# Reading the interface of a minibinder, one mutation at a time

The starting design was an 86-residue helical minibinder set against a SnoaL-like domain-containing protein. All structures and binding effects described here were computed, and would need confirming by experiment.

Target sequence: MSNEADAIVSAIIAKWCAGFATLDAAALSSLYAKDAFFFGSNPKLYRGRDGVADYANGLPRWRKPSATFSEVQAAQAGPELINMGATVSFDLAGERPDLVVKMSWVIVREDGDWKIVNHHASGKAPLI

Starting binder sequence: SIELTEEEFEEIVEDIARTQGTDLETAREALEEFLERFGDDLEDPEEVVRNFAYIAARHGFFGVEDRAVMRRALRKLLRYYRRRRQ

Modelled complex:
Amino acid sequence: MSNEADAIVSAIIAKWCAGFATLDAAALSSLYAKDAFFFGSNPKLYRGRDGVADYANGLPRWRKPSATFSEVQAAQAGPELINMGATVSFDLAGERPDLVVKMSWVIVREDGDWKIVNHHASGKAPLI
Amino acid sequence: SIELTEEEFEEIVEDIARTQGTDLETAREALEEFLERFGDDLEDPEEVVRNFAYIAARHGFFGVEDRAVMRRALRKLLRYYRRRRQ
């Protein structure tokens, strides 16, 4: 039913994890739409590919970071729109136990490719 | 309030960013707010960790619930404070 959506999401996840493993801002930002919205590990809204690159460039230079997506669910909400939810576990090169977050992406067709247009990550614990 | 050298301050910022998975500027802003609000009394490590977790949550940190990791992020702050108290 969503085999095509699952394949699209899997390909983006693979590229995202590869870019994160080397903290490659250009590789990461290339996965995003021109006018993407990005909320990561801080309260700022980053906009577009330049915003994603700024976020990535501001991160500490962990030696061998990695990200693992699990519990991935994808639903095609329209011919050019995919909704994704997942759990992401970050290994920050042994600096702590793995950091686990909730992740959601909205993915759209843009210029012949599938791009992340909305990225929202948040912690699993209640704020208060 | 505790007086930190620039090097000491930035060491703590780096430890926060690395252990909390956030960027250096957000970690710096969180530490600045924490010291402004709570820097006058850092005697009780459990209270320091609790108060910093509150500030960290306001700055969007992931994983603020893990007290052991938070204490490790602040280990140099606690050490510098203890040293100056002697």

At the end of the binder's first helix, Arg18 lay against target Pro60 and Trp62 and formed a salt bridge with Glu95. The following loop, binder Gly21 to Asp23, hydrogen-bonded to target Ser41 and Asn42. From another loop, binder Phe62 reached target Gly40, Ser41 and the strand residues Leu99, Val101, Ala121 and Ser122.

Each mutant was made from, and compared with, the best binder so far, called the incumbent.

## 1. T26L

With T26L, predicted binding suffered badly. Thr26, in the binder's second helix, had rested against target Asn42 and hydrogen-bonded to it. Leucine is larger and has no hydroxyl, so it may have suited this polar spot poorly, but the mutant could not be placed reliably enough to tell.

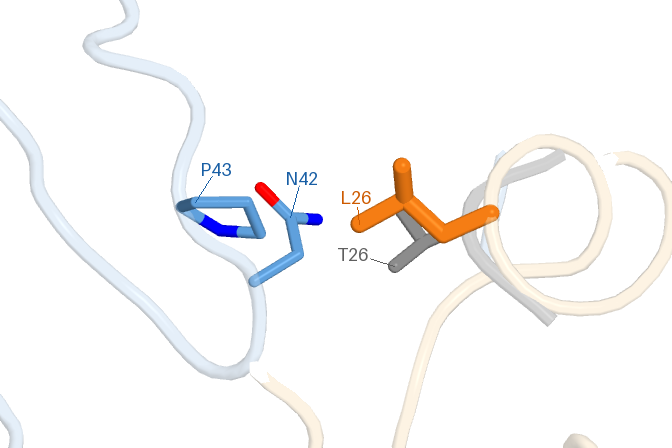
T26L beside target Asn42 and Pro43, with the old side chain gray, the new one orange and target residues blue. The close-ups each come from a single predicted structure, whose polar contacts are dashed; the text counts only contacts that most of the models share.

## 2. G21M

For G21M, the computed call was improved binding. The binder's loop glycine had offered only a backbone hydrogen bond to target Ser41. Methionine kept it and reached into a cluster formed by target Phe20, Trp62, Phe90, Leu92 and Leu99. Burying a flexible, nonpolar chain there probably outweighed the contacts that binder Ala17 and Leu24 lost. This mutant became the incumbent.

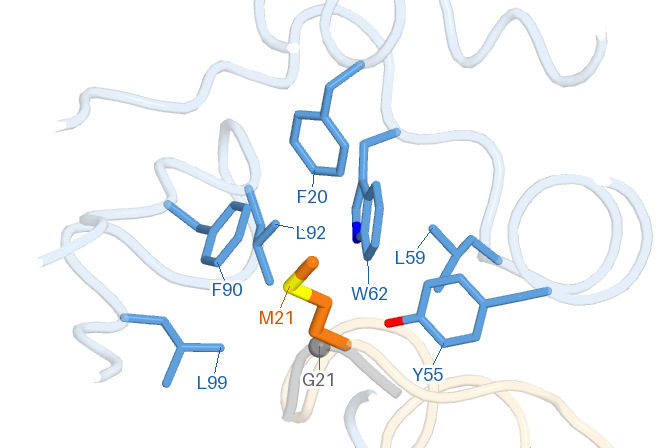
G21M among target Phe20, Trp62, Phe90, Leu92 and Leu99.

## 3. F62S

The F62S mutant, set against the incumbent, was predicted to be a far weaker binder. The binder's aromatic ring had spanned target Gly40, Ser41 and the neighbouring strands, whereas serine made no lasting contact. It was probably too small and polar to cover that surface, and Phe62 stayed.

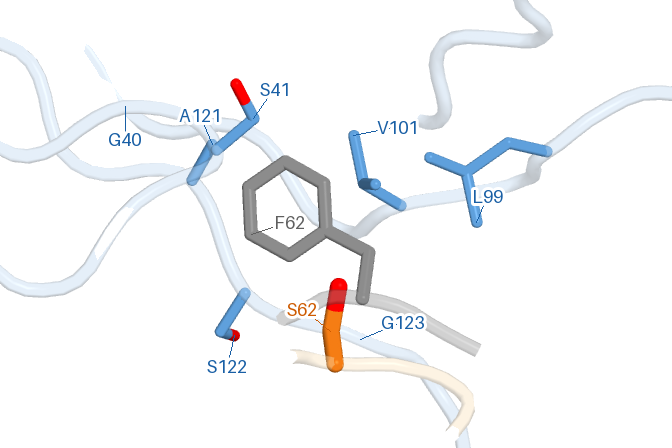
F62S with target Gly40, Ser41, Leu99, Val101 and Ala121 to Gly123.

## 4. H59I

Modelled affinity following H59I turned out much lower. His59, in the binder's third helix, had only grazed target Ser41, Asn42 and Pro43, and the isoleucine mutant had no dependable bound arrangement. Such light contacts did not explain so large a loss. Histidine was retained.

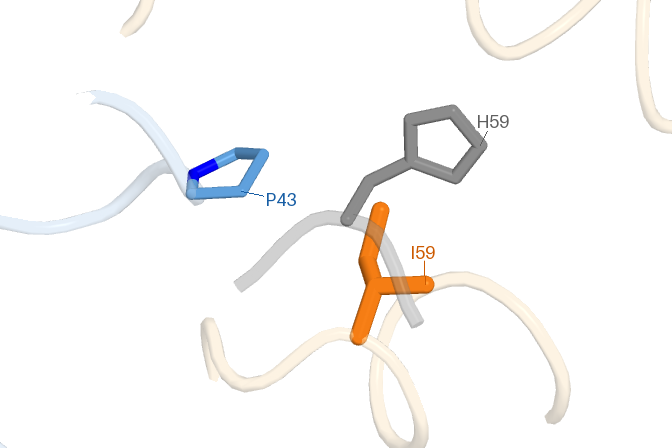
H59I laid onto the earlier design's pose, near target Pro43.

## 5. T22V

T22V was flagged as a predicted affinity gain. Binder Thr22 had hydrogen-bonded to the backbone of target Ser41, while valine, with a methyl in place of the hydroxyl, merely brushed the target. Its neighbours gained contacts, however: Met21 with target Ser41, and Asp23 with target Asn42, including a backbone hydrogen bond. The loop may have settled better, despite losing hydrogen bonds to target Tyr46 and Arg96. The incumbent now carried G21M/T22V.

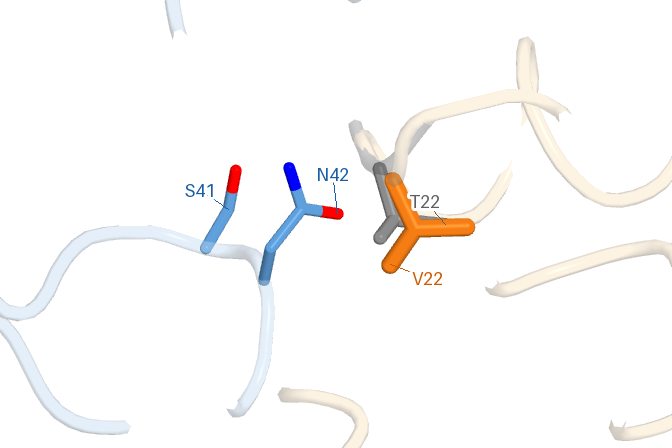
T22V next to target Ser41 and Asn42.

## 6. R18N

As for R18N, predicted binding was essentially unaffected. Asparagine kept the backbone hydrogen bond to target Trp62 and still touched Glu95, but gave up the salt bridge and the contact with target Pro60. This suggested that the charge pair added little, as often happens where water competes. The mutation was not carried forward.

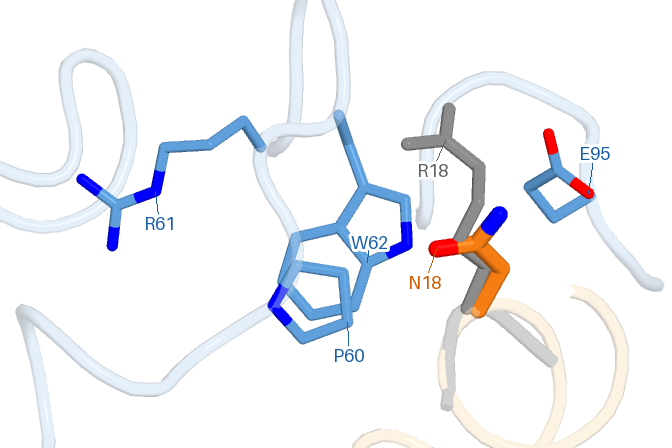
R18N with target Pro60, Arg61, Trp62 and Glu95.

## 7. M21V

The computed call on M21V was greatly weakened binding. Valine still met target Trp62, Leu92 and Leu99, but no longer reached Phe20 or Phe90. A short, branched side chain probably left part of this hydrophobic pocket empty. The incumbent stood.

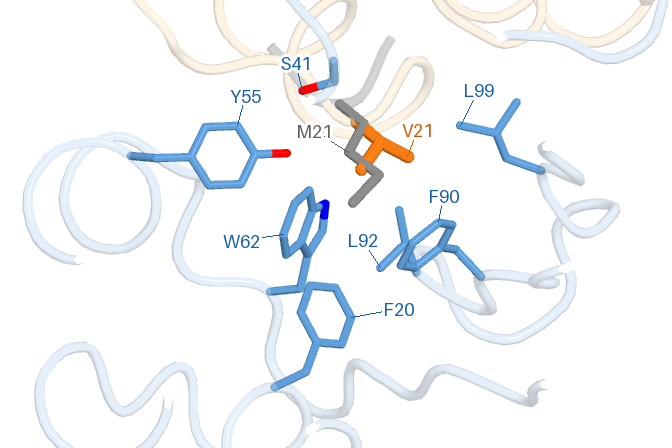
M21V among target Phe20, Trp62, Phe90, Leu92 and Leu99.

## 8. R72Q

Set against the incumbent, R72Q was modelled as a roughly equivalent binder. Arg72, in the binder's fourth helix, had skimmed target Glu95 and Arg96. Glutamine hydrogen-bonded to the Glu95 backbone, while binder Arg18 lost its packing against that residue. This exchange at the rim apparently made little difference, and Arg72 remained.

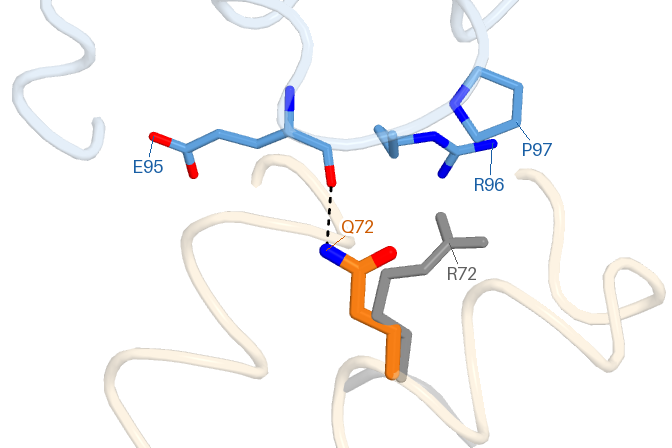
R72Q near target Glu95, Arg96 and Pro97.

## 9. M21Q

Predicted affinity after M21Q came out far lower. Glutamine is nearly as long as methionine and kept most of its partners, although packing against target Phe20 and Ser41 disappeared. The likely cost was burying a polar amide among nonpolar side chains, which cannot replace its hydrogen bonds to water. Methionine stayed.

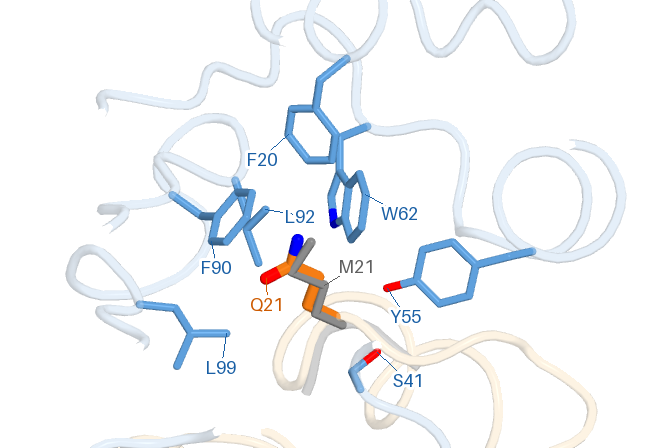
M21Q with target Phe20, Ser41, Trp62, Phe90, Leu92 and Leu99.

## 10. F62H

F62H registered as a predicted affinity loss. Histidine hydrogen-bonded to the backbones of target Gly40 and Gly123, but let go of the nonpolar Leu99, Val101 and Ala121. Together with the serine result, this suggested that hydrophobic coverage mattered more here than added polar bonds. The incumbent kept Phe62.

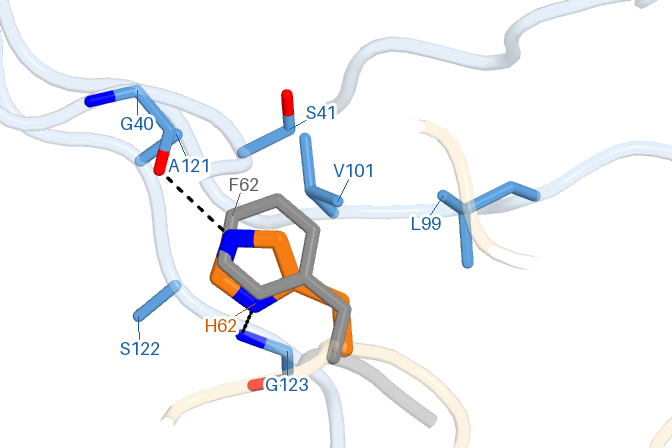
F62H with target Gly40, Leu99, Val101, Ala121 and Gly123.

## 11. Q20Y

With Q20Y, predicted binding improved greatly. At the end of the binder's first helix, glutamine had made only glancing contact with target Arg96 and Leu99, and tyrosine touched these and Ser41 just as lightly. Elsewhere, binder Val22 settled against target Asn42, binder Phe62 traded target Leu99 for Gly123, and binder Arg18 lost its packing against target Glu95.

These small shifts did not account for the size of the gain, though the ring may have steadied the adjoining loop. G21M/T22V/Q20Y became the incumbent.

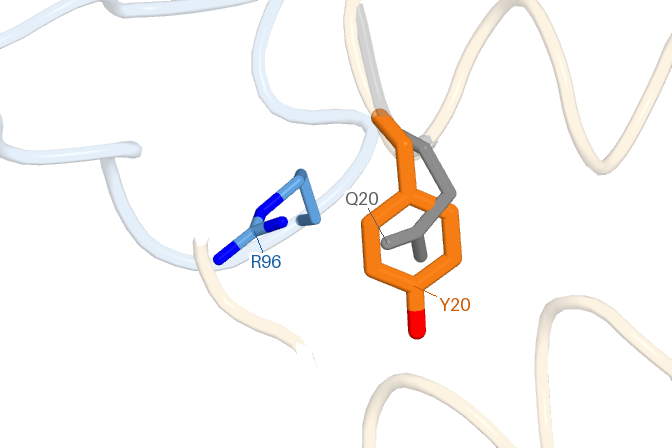
Q20Y beside target Arg96.

## 12. M21L

For M21L, the computed verdict was weaker binding. Leucine touched all of methionine's partners and added target Leu59, but binder Val22 and Thr26 lost their packing against target Asn42 and Pro43, respectively. Its branched shape may have fitted the pocket only by nudging the loop, so a longer list of contacts need not mean a better fit. Leucine was not adopted.

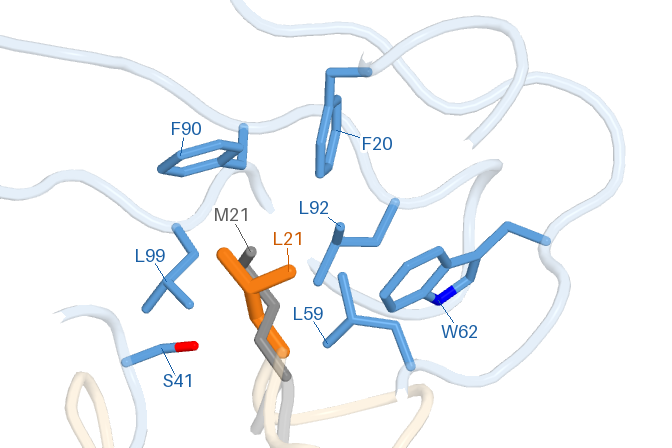
M21L among target Phe20, Leu59, Trp62, Phe90, Leu92 and Leu99.

## 13. D23R

The D23R mutant was predicted to bind more weakly than the incumbent. Arginine stretched from the binder loop to target Tyr55 and Asp54, forming a salt bridge with the latter. However, aspartate's side-chain hydrogen bond to target Asn42 vanished, and binder Met21, Val22 and Thr26 each lost a packing contact. The short link to Asn42 was apparently worth more, and Asp23 stayed.

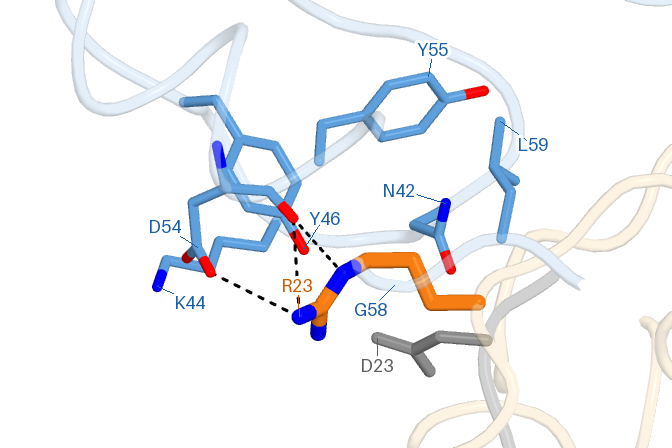
D23R with target Asn42, Asp54, Tyr55 and Gly58.

## 14. D23Q

Computed affinity following D23Q proved lower. Glutamine hydrogen-bonded to target Tyr46 and the backbones of Asp54 and Tyr55, yet it too lacked the side-chain bond to target Asn42. Aspartate's short reach, its negative charge or both may have mattered. The incumbent was unchanged.

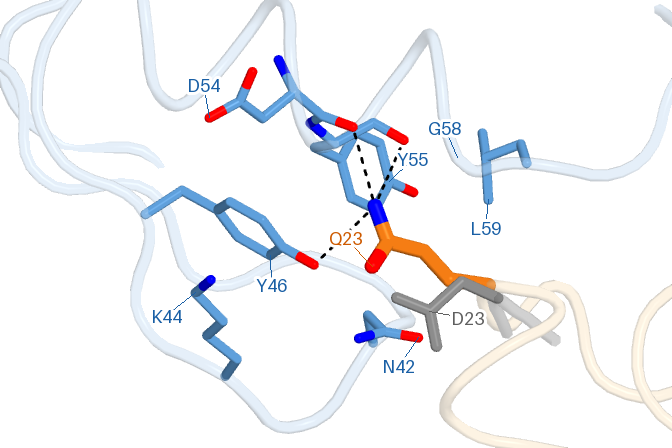
D23Q with target Asn42, Tyr46, Asp54 and Tyr55.

## 15. V22T

V22T was flagged as an expected loss of affinity. Restoring threonine reduced valine's packing against target Asn42 to a light touch, and binder Asp23 lost its backbone hydrogen bond and packing with that same residue. This mirrored T22V, supporting the idea that valine helped position its neighbour. Valine was kept.

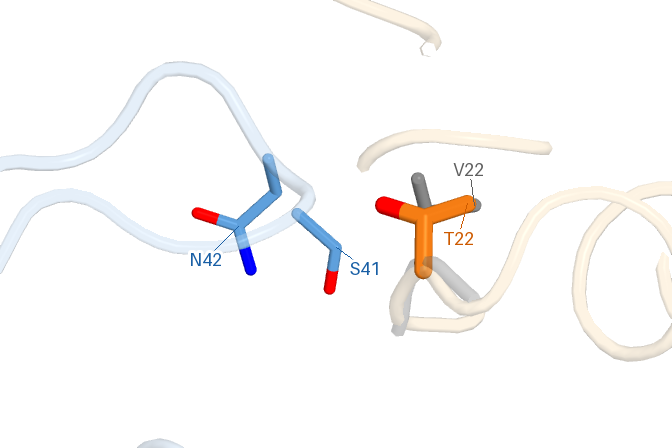
V22T next to target Ser41 and Asn42.

## 16. D23M

In the case of D23M, modelled binding suffered severely. Methionine lay against target Asn42, Tyr46 and Gly58 and kept the backbone hydrogen bond to Asn42, but lost the side-chain one. Unlike arginine and glutamine, it formed no polar bonds in exchange, which may explain the steeper fall. The mutant was set aside.

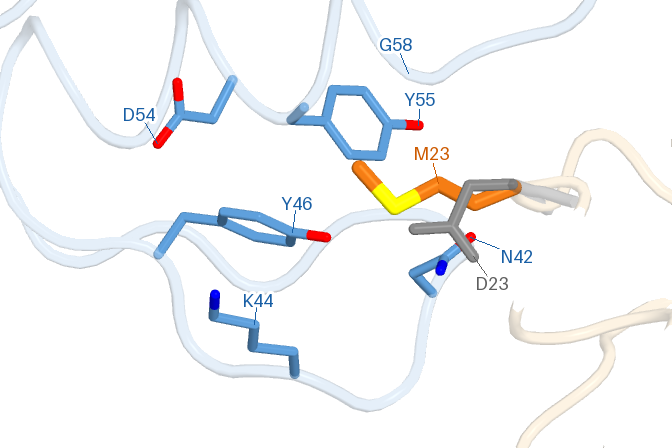
D23M with target Asn42, Tyr46 and Gly58.

## 17. V22N

Compared with the incumbent, V22N was predicted to be a much weaker binder. Asparagine hydrogen-bonded to target Arg96 and the Ser41 backbone, and the binder shifted on the target. Binder Met21 lost its contact with target Phe20 and its backbone bond to Ser41, while binder Thr19 lost its bond to target Arg96. Satisfying the new amide seemingly pulled the loop out of a better position, and Val22 remained.

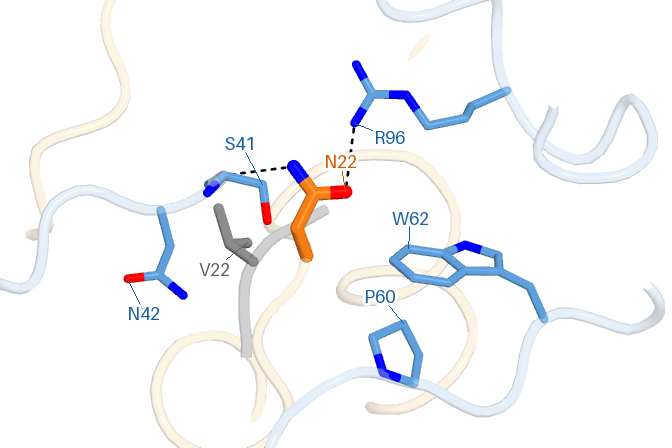
V22N with target Ser41, Asn42, Pro60, Trp62 and Arg96.

## What this target wants from a binder

The best design overall carried Q20Y/G21M/T22V. Its interface was modelled with confidence, and it was predicted to bind far better than the starting design.

Final binder sequence: SIELTEEEFEEIVEDIARTYMVDLETAREALEEFLERFGDDLEDPEEVVRNFAYIAARHGFFGVEDRAVMRRALRKLLRYYRRRRQ

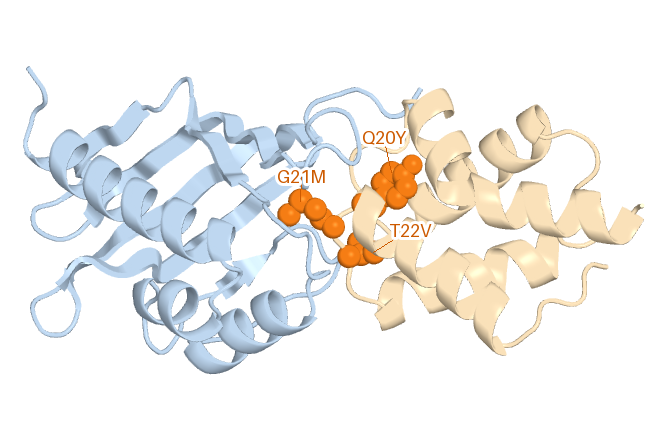
The whole final complex, with the target pale blue, the binder pale orange and the Q20Y/G21M/T22V side chains as orange spheres.

The predictions favored two hydrophobic anchors on the binder. Position 21 did best with long, unbranched methionine in the pocket lined by target Phe20, Trp62, Phe90, Leu92 and Leu99. Position 62 did best with phenylalanine lying across target Gly40, Ser41, Val101 and Ala121 to Gly123.

Around the first anchor, they favored small, nonpolar valine at binder position 22, aspartate at 23 to hydrogen-bond with target Asn42, and tyrosine at 20, for reasons the contacts left unclear. Binder positions 18 and 72 each tolerated the one neutral, polar replacement tried.

The predictions argued against shrinking either anchor or making it polar, branching at binder position 21, polar side chains at 22, longer ones at 23, and the mutations T26L and H59I. New hydrogen bonds and salt bridges were generally a poor trade when they cost an anchor its fit or loosened the hold on target Asn42.